Researcher: The target is a nuclear transport factor 2 family protein from the Terrabacteria group: MKLEVMYHCGNAPKMERVIDLTIALSKKDIDTVKTHVREDFTWKIVGENHVVKLEQLSQTLTTKPQILELIVKNALSHGKGAMCEGIMTFNNGLTYEFCNIVQFVNTAKDALIKEAHTYFIKT

The starting minibinder is: MYKEDLRRYKFALKLYRDLYRDYVAEGKKNGKNSPKYKQAKRILKKMGRALRAQKKYLKKLKKAS

The predicted pose of the binder on its target:
């Protein structure tokens, strides 16, 4: 997977966390996902009729098309929330804008991610 | 699935409003030529598009319930 991160977080740990989770999901790197999330973590792609639990993540990601290129353009955070946005190119050549939103369990610097959801925007 | 998607939408909308307030404050403190201000403007535009799309999707789900 070709990776470009256009945003430098500096002293912004929650922005780094949403970026790192986005990269791990795009690589199908489940071990790294597990380091960021709570055991009861859930993931939802808006428009799909299911919620992905952590124990289902491996099987679910196997069914997803391969991402050839990931560009993370921007990230922001506030309180228990963070988001990033960018562009994904899939192995069928299609490109989508995306927005990933995460909810942390609390406002602590080292809080785990409770849930995430993804928006895809056709380009 | 309506309740789950609505809960996620409400969280995202609150986050958007909080980020929008932070963006306005950045402009007041450091001016509209601030790199942080310009970056926040771009991301809030994209987030707004995503939230509008999710709102339309939620209306569709509500009809099915």
């Amino acid at each position: 997977m070709k990776l470009e991160v256009m945003y430098h977080c500096g002293n912004a740990p929650k922005m780094e966390r949403v970026i790192d989770l986005t990269i791990a999901l795009s690589k199908k790197d489940i071990d790294t996902v597990k380091t960021h999330v709570r055991e009861d973590f859930t993931w939802k792609i808006v428009g799909e009729n299911h919620v992905v639990k952590l124990e289902q993540l491996s099987q679910t990601l196997t069914t997803k098309p391969q991402i050839l290129e990931l560009i993370v353009k921007n990230a922001l955070s506030h309180g228990k929330g963070a988001m990033c946005e960018g562009i994904m190119t899939f192995n069928n050549g299609l490109t989508y804008e995306f927005c990933n939103i995460v909810q942390f369990v609390n406002t602590a610097k080292d809080a785990l991610i409770k849930e995430a959801h993804t928006y895809f925007i056709k380009t | 699935m309506y309740k789950e998607d609505l809960r996620r939408y409400k969280f995202a909308l609150k986050l958007y409003r909080d980020l929008y307030r932070d963006y306005v404050a950045e402009g007041k403190k450091n001016g509209k030529n601030s790199p942080k201000y310009k970056q926040a403007k771009r991301i809030l535009k994209k987030m707004g598009r995503a939230l509008r799309a999710q709102k339309k999707y939620l209306k569709k789900l509500k009809k099915a319930s």

Modeller: All structures and binding effects here are computed predictions rather than measurements.

Researcher: Would R49Q in the binder be expected to help or hurt the interaction?

Modeller: Neither, really. R49, on helix 2, forms a salt bridge with target E97, whereas glutamine only grazes target I121. That bridge seems dispensable, and the starting design stays.

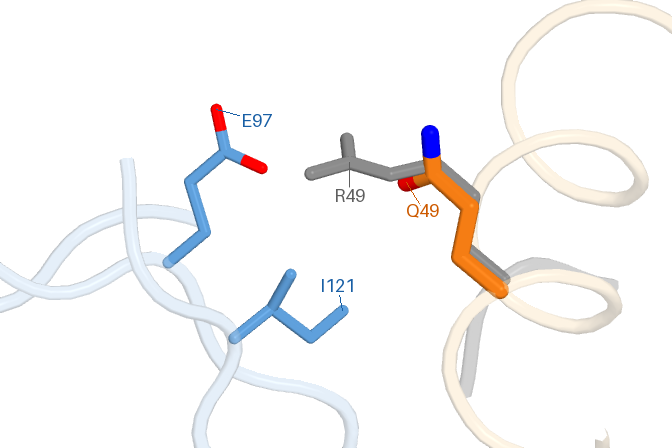
R49Q near target E97 and I121, with the old side chain gray, the new one orange and target residues blue. In every panel, a dashed line is a polar contact in that particular model; only those that persist from model to model count as bonds in the text.

Researcher: Is the binder predicted to bind better with R21L?

Modeller: No, about the same. Neither side chain at this helix 1 position makes lasting contact with the target, and the change is dropped.

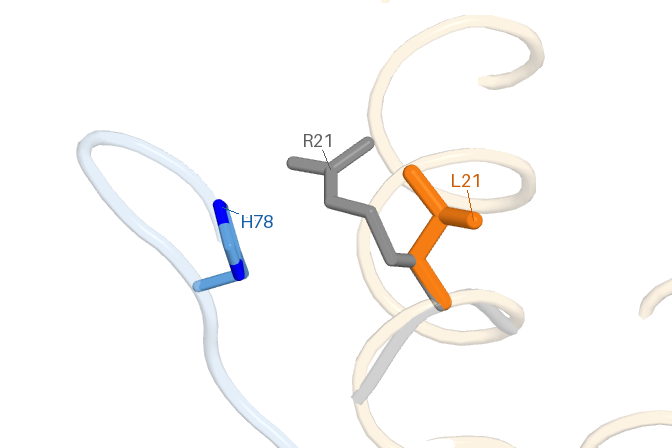
R21L, shown with target H78.

Researcher: Could R8Q give a tighter predicted hold?

Modeller: No, the hold stays similar, so R8 remains. From helix 1, arginine forms a salt bridge with target E115 and hydrogen bonds to target T42 and the A116 backbone. Glutamine gives these up but still lies against target K44 and H117, which suggests the polar links are not essential.

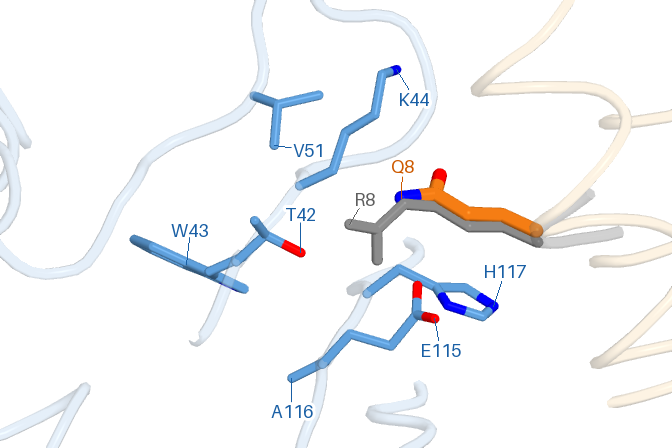
R8Q among target T42, K44, E115, A116 and H117.

Researcher: Is the variant with D18Y, D22S, A50S and Y57S a predicted upgrade over the best design so far?

Modeller: No, it's a downgrade and is discarded. On helix 1, Y18 touches target H78 as aspartate does, but S22 loses the hydrogen bond to it. On helix 2, S50 stays against target Y119, while S57 no longer reaches target G47. The lost contacts or a polar group at position 50 could be responsible, but no change is isolated.

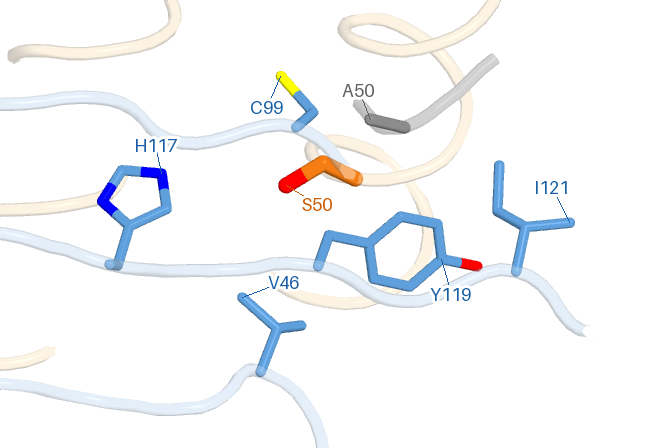
A50S with target V46, C99, H117, Y119 and I121.

Researcher: Would M1Q help or hurt the modelled interaction?

Modeller: Neither, and M1 stays. At the binder's tip, methionine rests against target K44, N49, H50 and V51. Glutamine swaps that for a hydrogen bond to the target's N49 backbone, apparently an even trade.

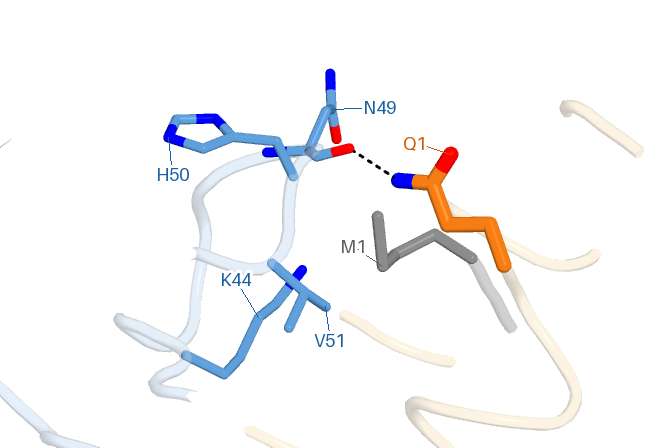
M1Q beside target K44, N49, H50 and V51.

Researcher: Does predicted binding improve with L15V, D22N, K46L and R49K?

Modeller: No, it's far worse, and none is kept. On helix 1, L15 sits against target H78 and G81, while the shorter valine hardly reaches G81. N22 preserves the hydrogen bond to target H78. On helix 2, L46 touches target E85 and I121, but positions 46 and 49 both lose their salt bridges to target E97. Since the bridge from R49 can go alone, I suspect the smaller residue 15 or the loss of K46's charge.

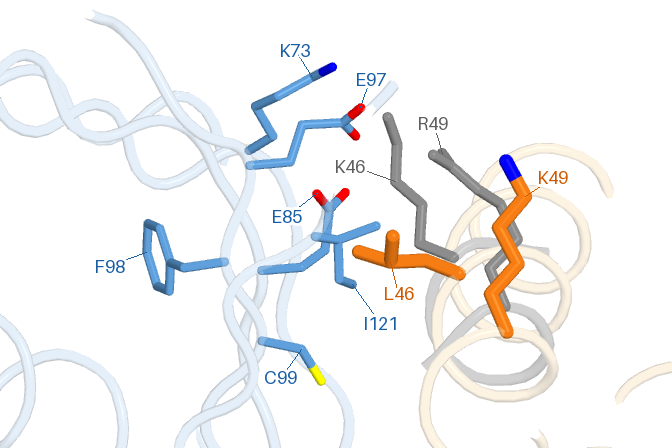
K46L and R49K near target K73, E85, E97 and I121.

Researcher: Could R8H with F11H tighten the computed hold?

Modeller: No, it loosens, so both are dropped. H8 keeps a hydrogen bond to target T42 but loses the salt bridge to target E115. On helix 1, F11 covers target G81, I101 and Q103, and histidine leaves that patch to hydrogen bond with E115. As R8Q is tolerated, losing the phenyl ring's packing is the likelier cause.

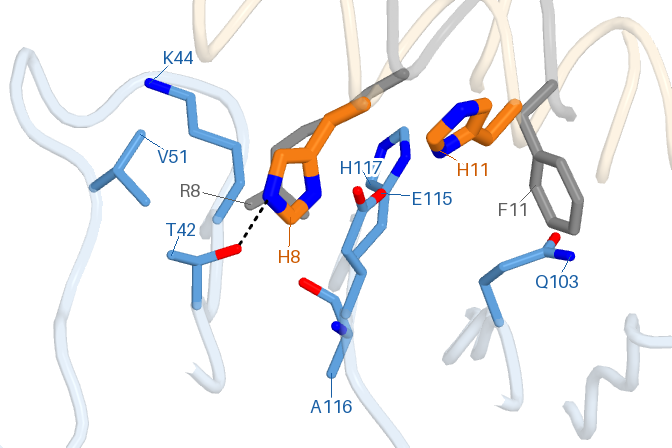
R8H and F11H with target T42, K44, Q103 and E115.

Researcher: Is R21H with A40V an upgrade for predicted binding?

Modeller: No, it's a sideways move and isn't kept. H21 stays clear of the target. On helix 2, valine meets target L76 more fully than alanine, but binder I43 loses target A75 and E85, and binder M47 loses target M83. The gain and losses may cancel.

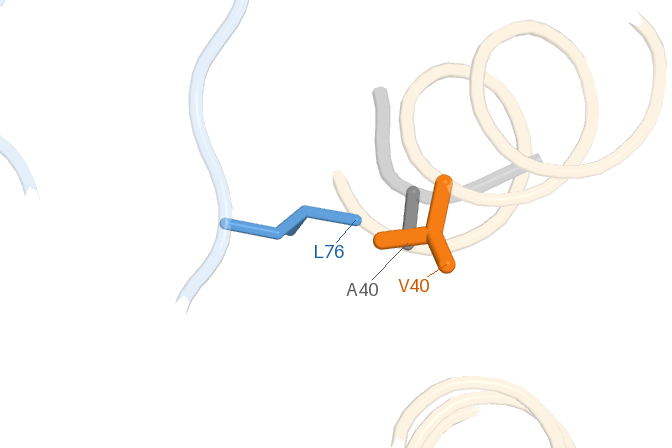
A40V beside target L76.

Researcher: Would R49F help or hurt in the predictions?

Modeller: Neither, so R49 stays. Phenylalanine leans on target I121 in place of the salt bridge to target E97, another sign that this position is tolerant.

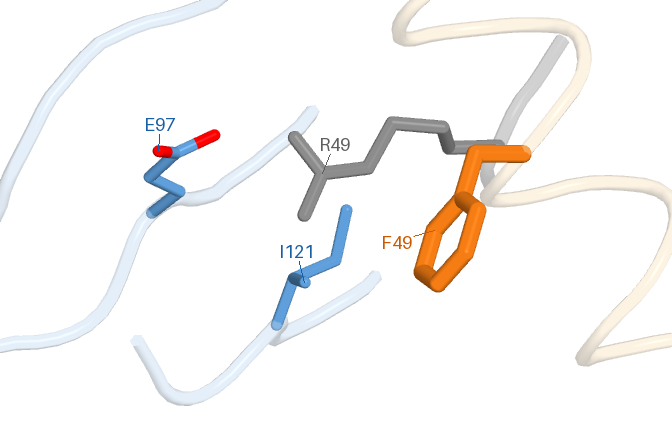
R49F near target E97 and I121.

Researcher: Is the binder expected to bind better with R8K, L15F, I43F and A50M?

Modeller: No, worse, and the variant is set aside. K8 retains the salt bridge to target E115 but not arginine's hydrogen bonds. F15 spreads onto target S77, A82, M83 and I101, and M50 adds I101 too. On helix 2, F43 meets the same target residues as isoleucine: N74, A75, L76, M83 and E85. The contacts don't clearly explain the decline, though the added bulk may fit poorly against the target's strands.

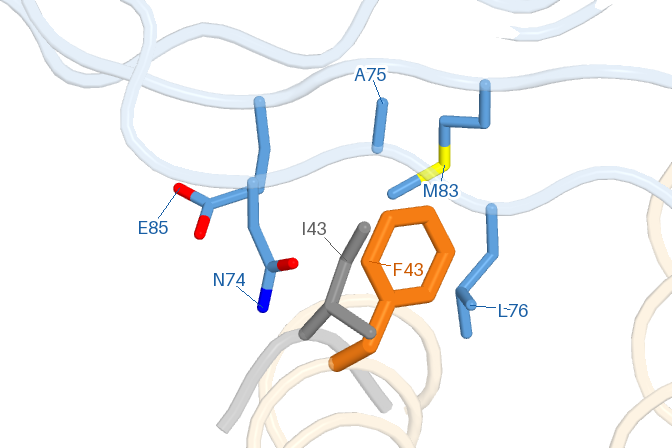
I43F with target N74, A75, L76, M83 and E85.

Researcher: Could R21K give a tighter modelled hold?

Modeller: No, it stays similar. Lysine keeps the charge and, like arginine, finds no stable partner on the target. The starting design is still the best design so far.

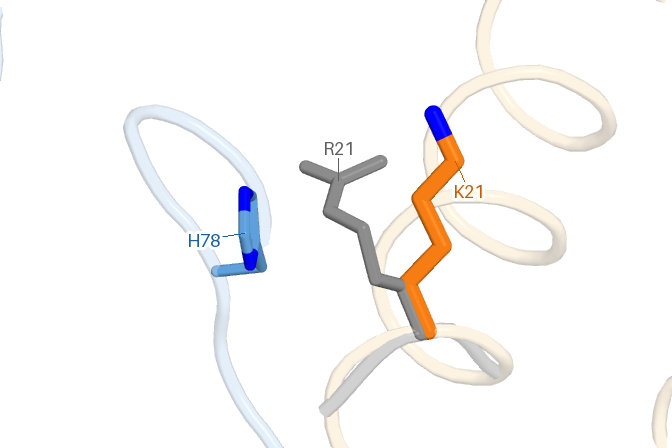
R21K, shown with target H78.

Researcher: Is D5E a predicted upgrade over it?

Modeller: Yes, it's an upgrade and is carried forward. Both acids form a salt bridge from helix 1 to target K44. Elsewhere, binder Y57 gains a hydrogen bond to the target's E48 backbone, while binder M1 loses target K44, H50 and V51. Glutamate's extra reach may let the binder settle more comfortably while keeping the bridge.

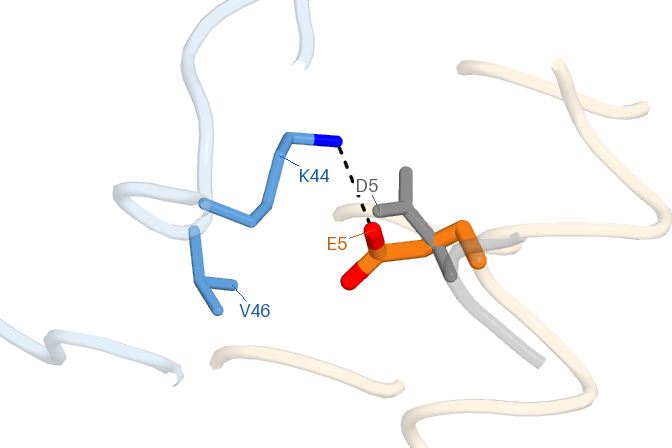
D5E near target K44 and V46.

Researcher: Would adding D18N and I43M help or hurt the predicted interaction?

Modeller: Help, and both join the best design so far. N18 stays against target H78 without the negative charge. M43 keeps isoleucine's contacts with target N74, A75, L76 and M83 and extends to C84 and E85. A flexible, unbranched chain may follow this surface better, although either change could account for the gain.

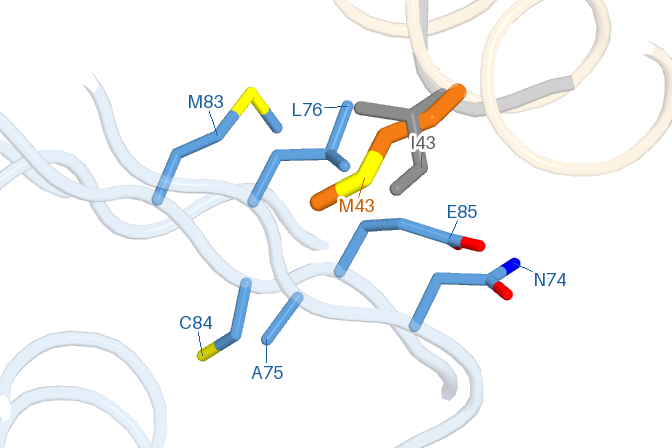
I43M with target N74, A75, L76, M83, C84 and E85.

Researcher: Does computed binding get better with M47F and A50R?

Modeller: No, worse, so neither is kept. On helix 2, F47 touches target M83 and I101 just as methionine does. R50 reaches beyond target Y119 to C99 and I121 and forms a salt bridge with target E97. Meanwhile binder K46 loses its packing against target E85 and E97 and its hydrogen bond to the target's G86 backbone, and sits near the positive target K73. Arginine may be crowding K46 out.

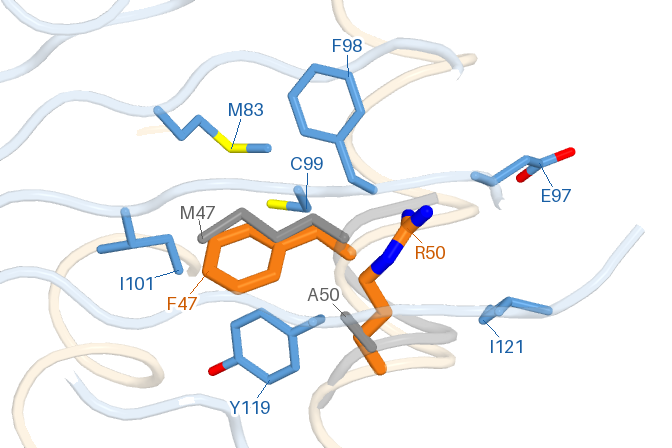
A50R and M47F among target M83, E97, C99, I101 and Y119.

Researcher: Could K63A tighten the predicted hold?

Modeller: No, the hold is similar, and the variant is dropped. This position near the end of helix 2 lies away from the target with either side chain.

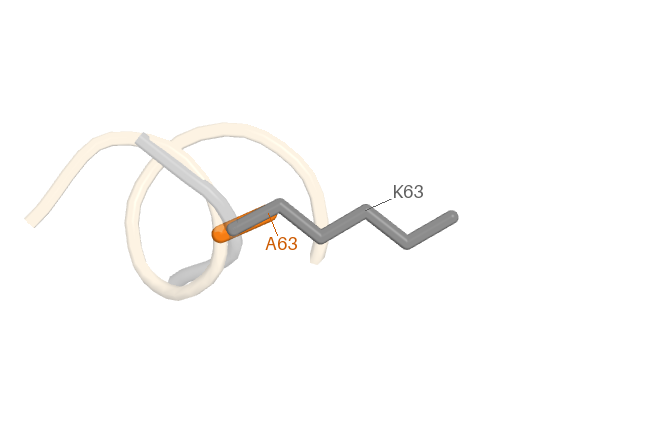
K63A, with no target residue close enough to draw.

Researcher: Is K10R an upgrade for modelled binding?

Modeller: No, it's a sideways move, and K10 stays. Neither residue engages the target from this spot on helix 1.

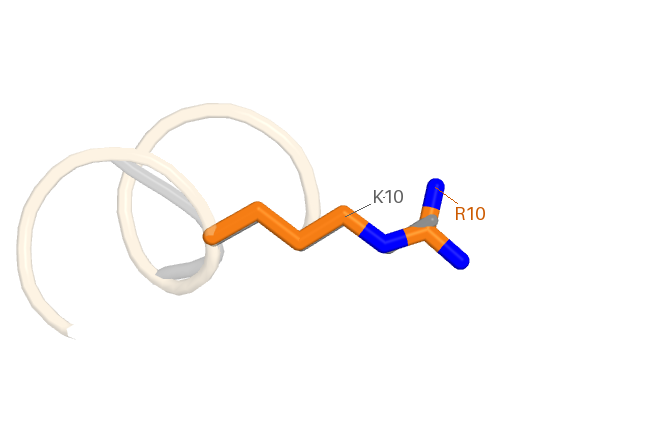
K10R, with no target residue near enough to show.

Researcher: Would L19E, K38Q, A53Q and K63A together be expected to help or hurt?

Modeller: Help, and all are kept. On helix 2, Q53 makes a hydrogen bond to the target's F120 backbone where alanine has no lasting contact, while positions 38 and 63 stay off the target. On helix 1, E19 keeps target L76 but gives up S77 and M83, and binder L15 gains target L76, H78 and I101. There are other losses, including binder D22's hydrogen bond to target H78. The new backbone bond and better seating of L15 plausibly outweigh them, but no single change can take the credit.

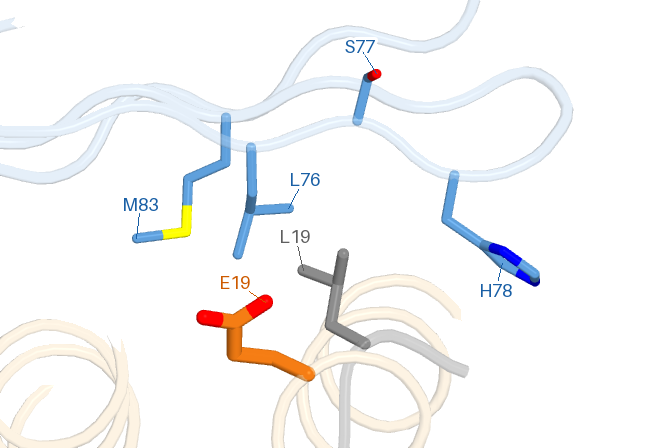
L19E beside target L76, S77, H78 and M83.

Researcher: Which design is best overall?

Modeller: The one carrying D5E, D18N, L19E, K38Q, I43M, A53Q and K63A. It is predicted to bind far better than the start, with a confidently modelled interface: MYKEELRRYKFALKLYRNEYRDYVAEGKKNGKNSPKYQQAKRMLKKMGRALRQQKKYLKKLKAAS

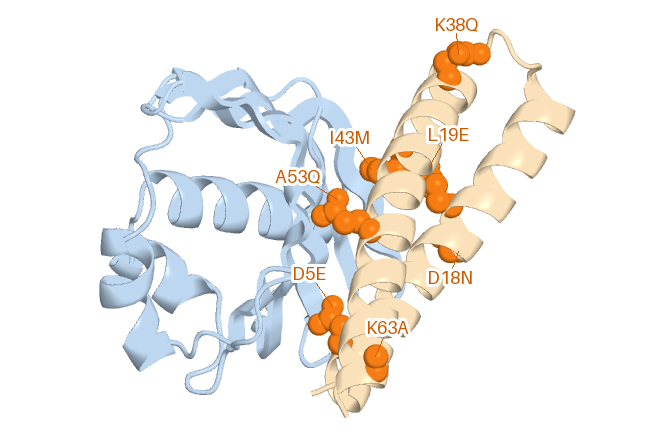
The final complex, with the target pale blue, the binder pale orange and side chains that differ from the start as orange spheres.

Researcher: What does this target want from a binder?

Modeller: The predictions favor two helices laying hydrophobic side chains across the target's strands: binder F11 and L15 around target G81 and I101, and binder M43 and M47 over target L76 and M83. Polar contacts surround them. Glutamate is preferred to aspartate at binder position 5, opposite target K44, and binder K46 pairs with target E85 and E97. Binder N18, Q39, Q53, Q54 and Y57 hydrogen bond to target H78, N74, the F120 backbone, Y119 and the E48 backbone, respectively.

They lean against histidine at binder position 11, resizing L15, removing K46's charge or enlarging A50, though each warning rests on combined changes. The single changes tried at binder positions 1, 8, 10, 21, 49 and 63 make little predicted difference, and extra contacts are no guarantee of improvement, especially when a well-placed neighbor loses its own.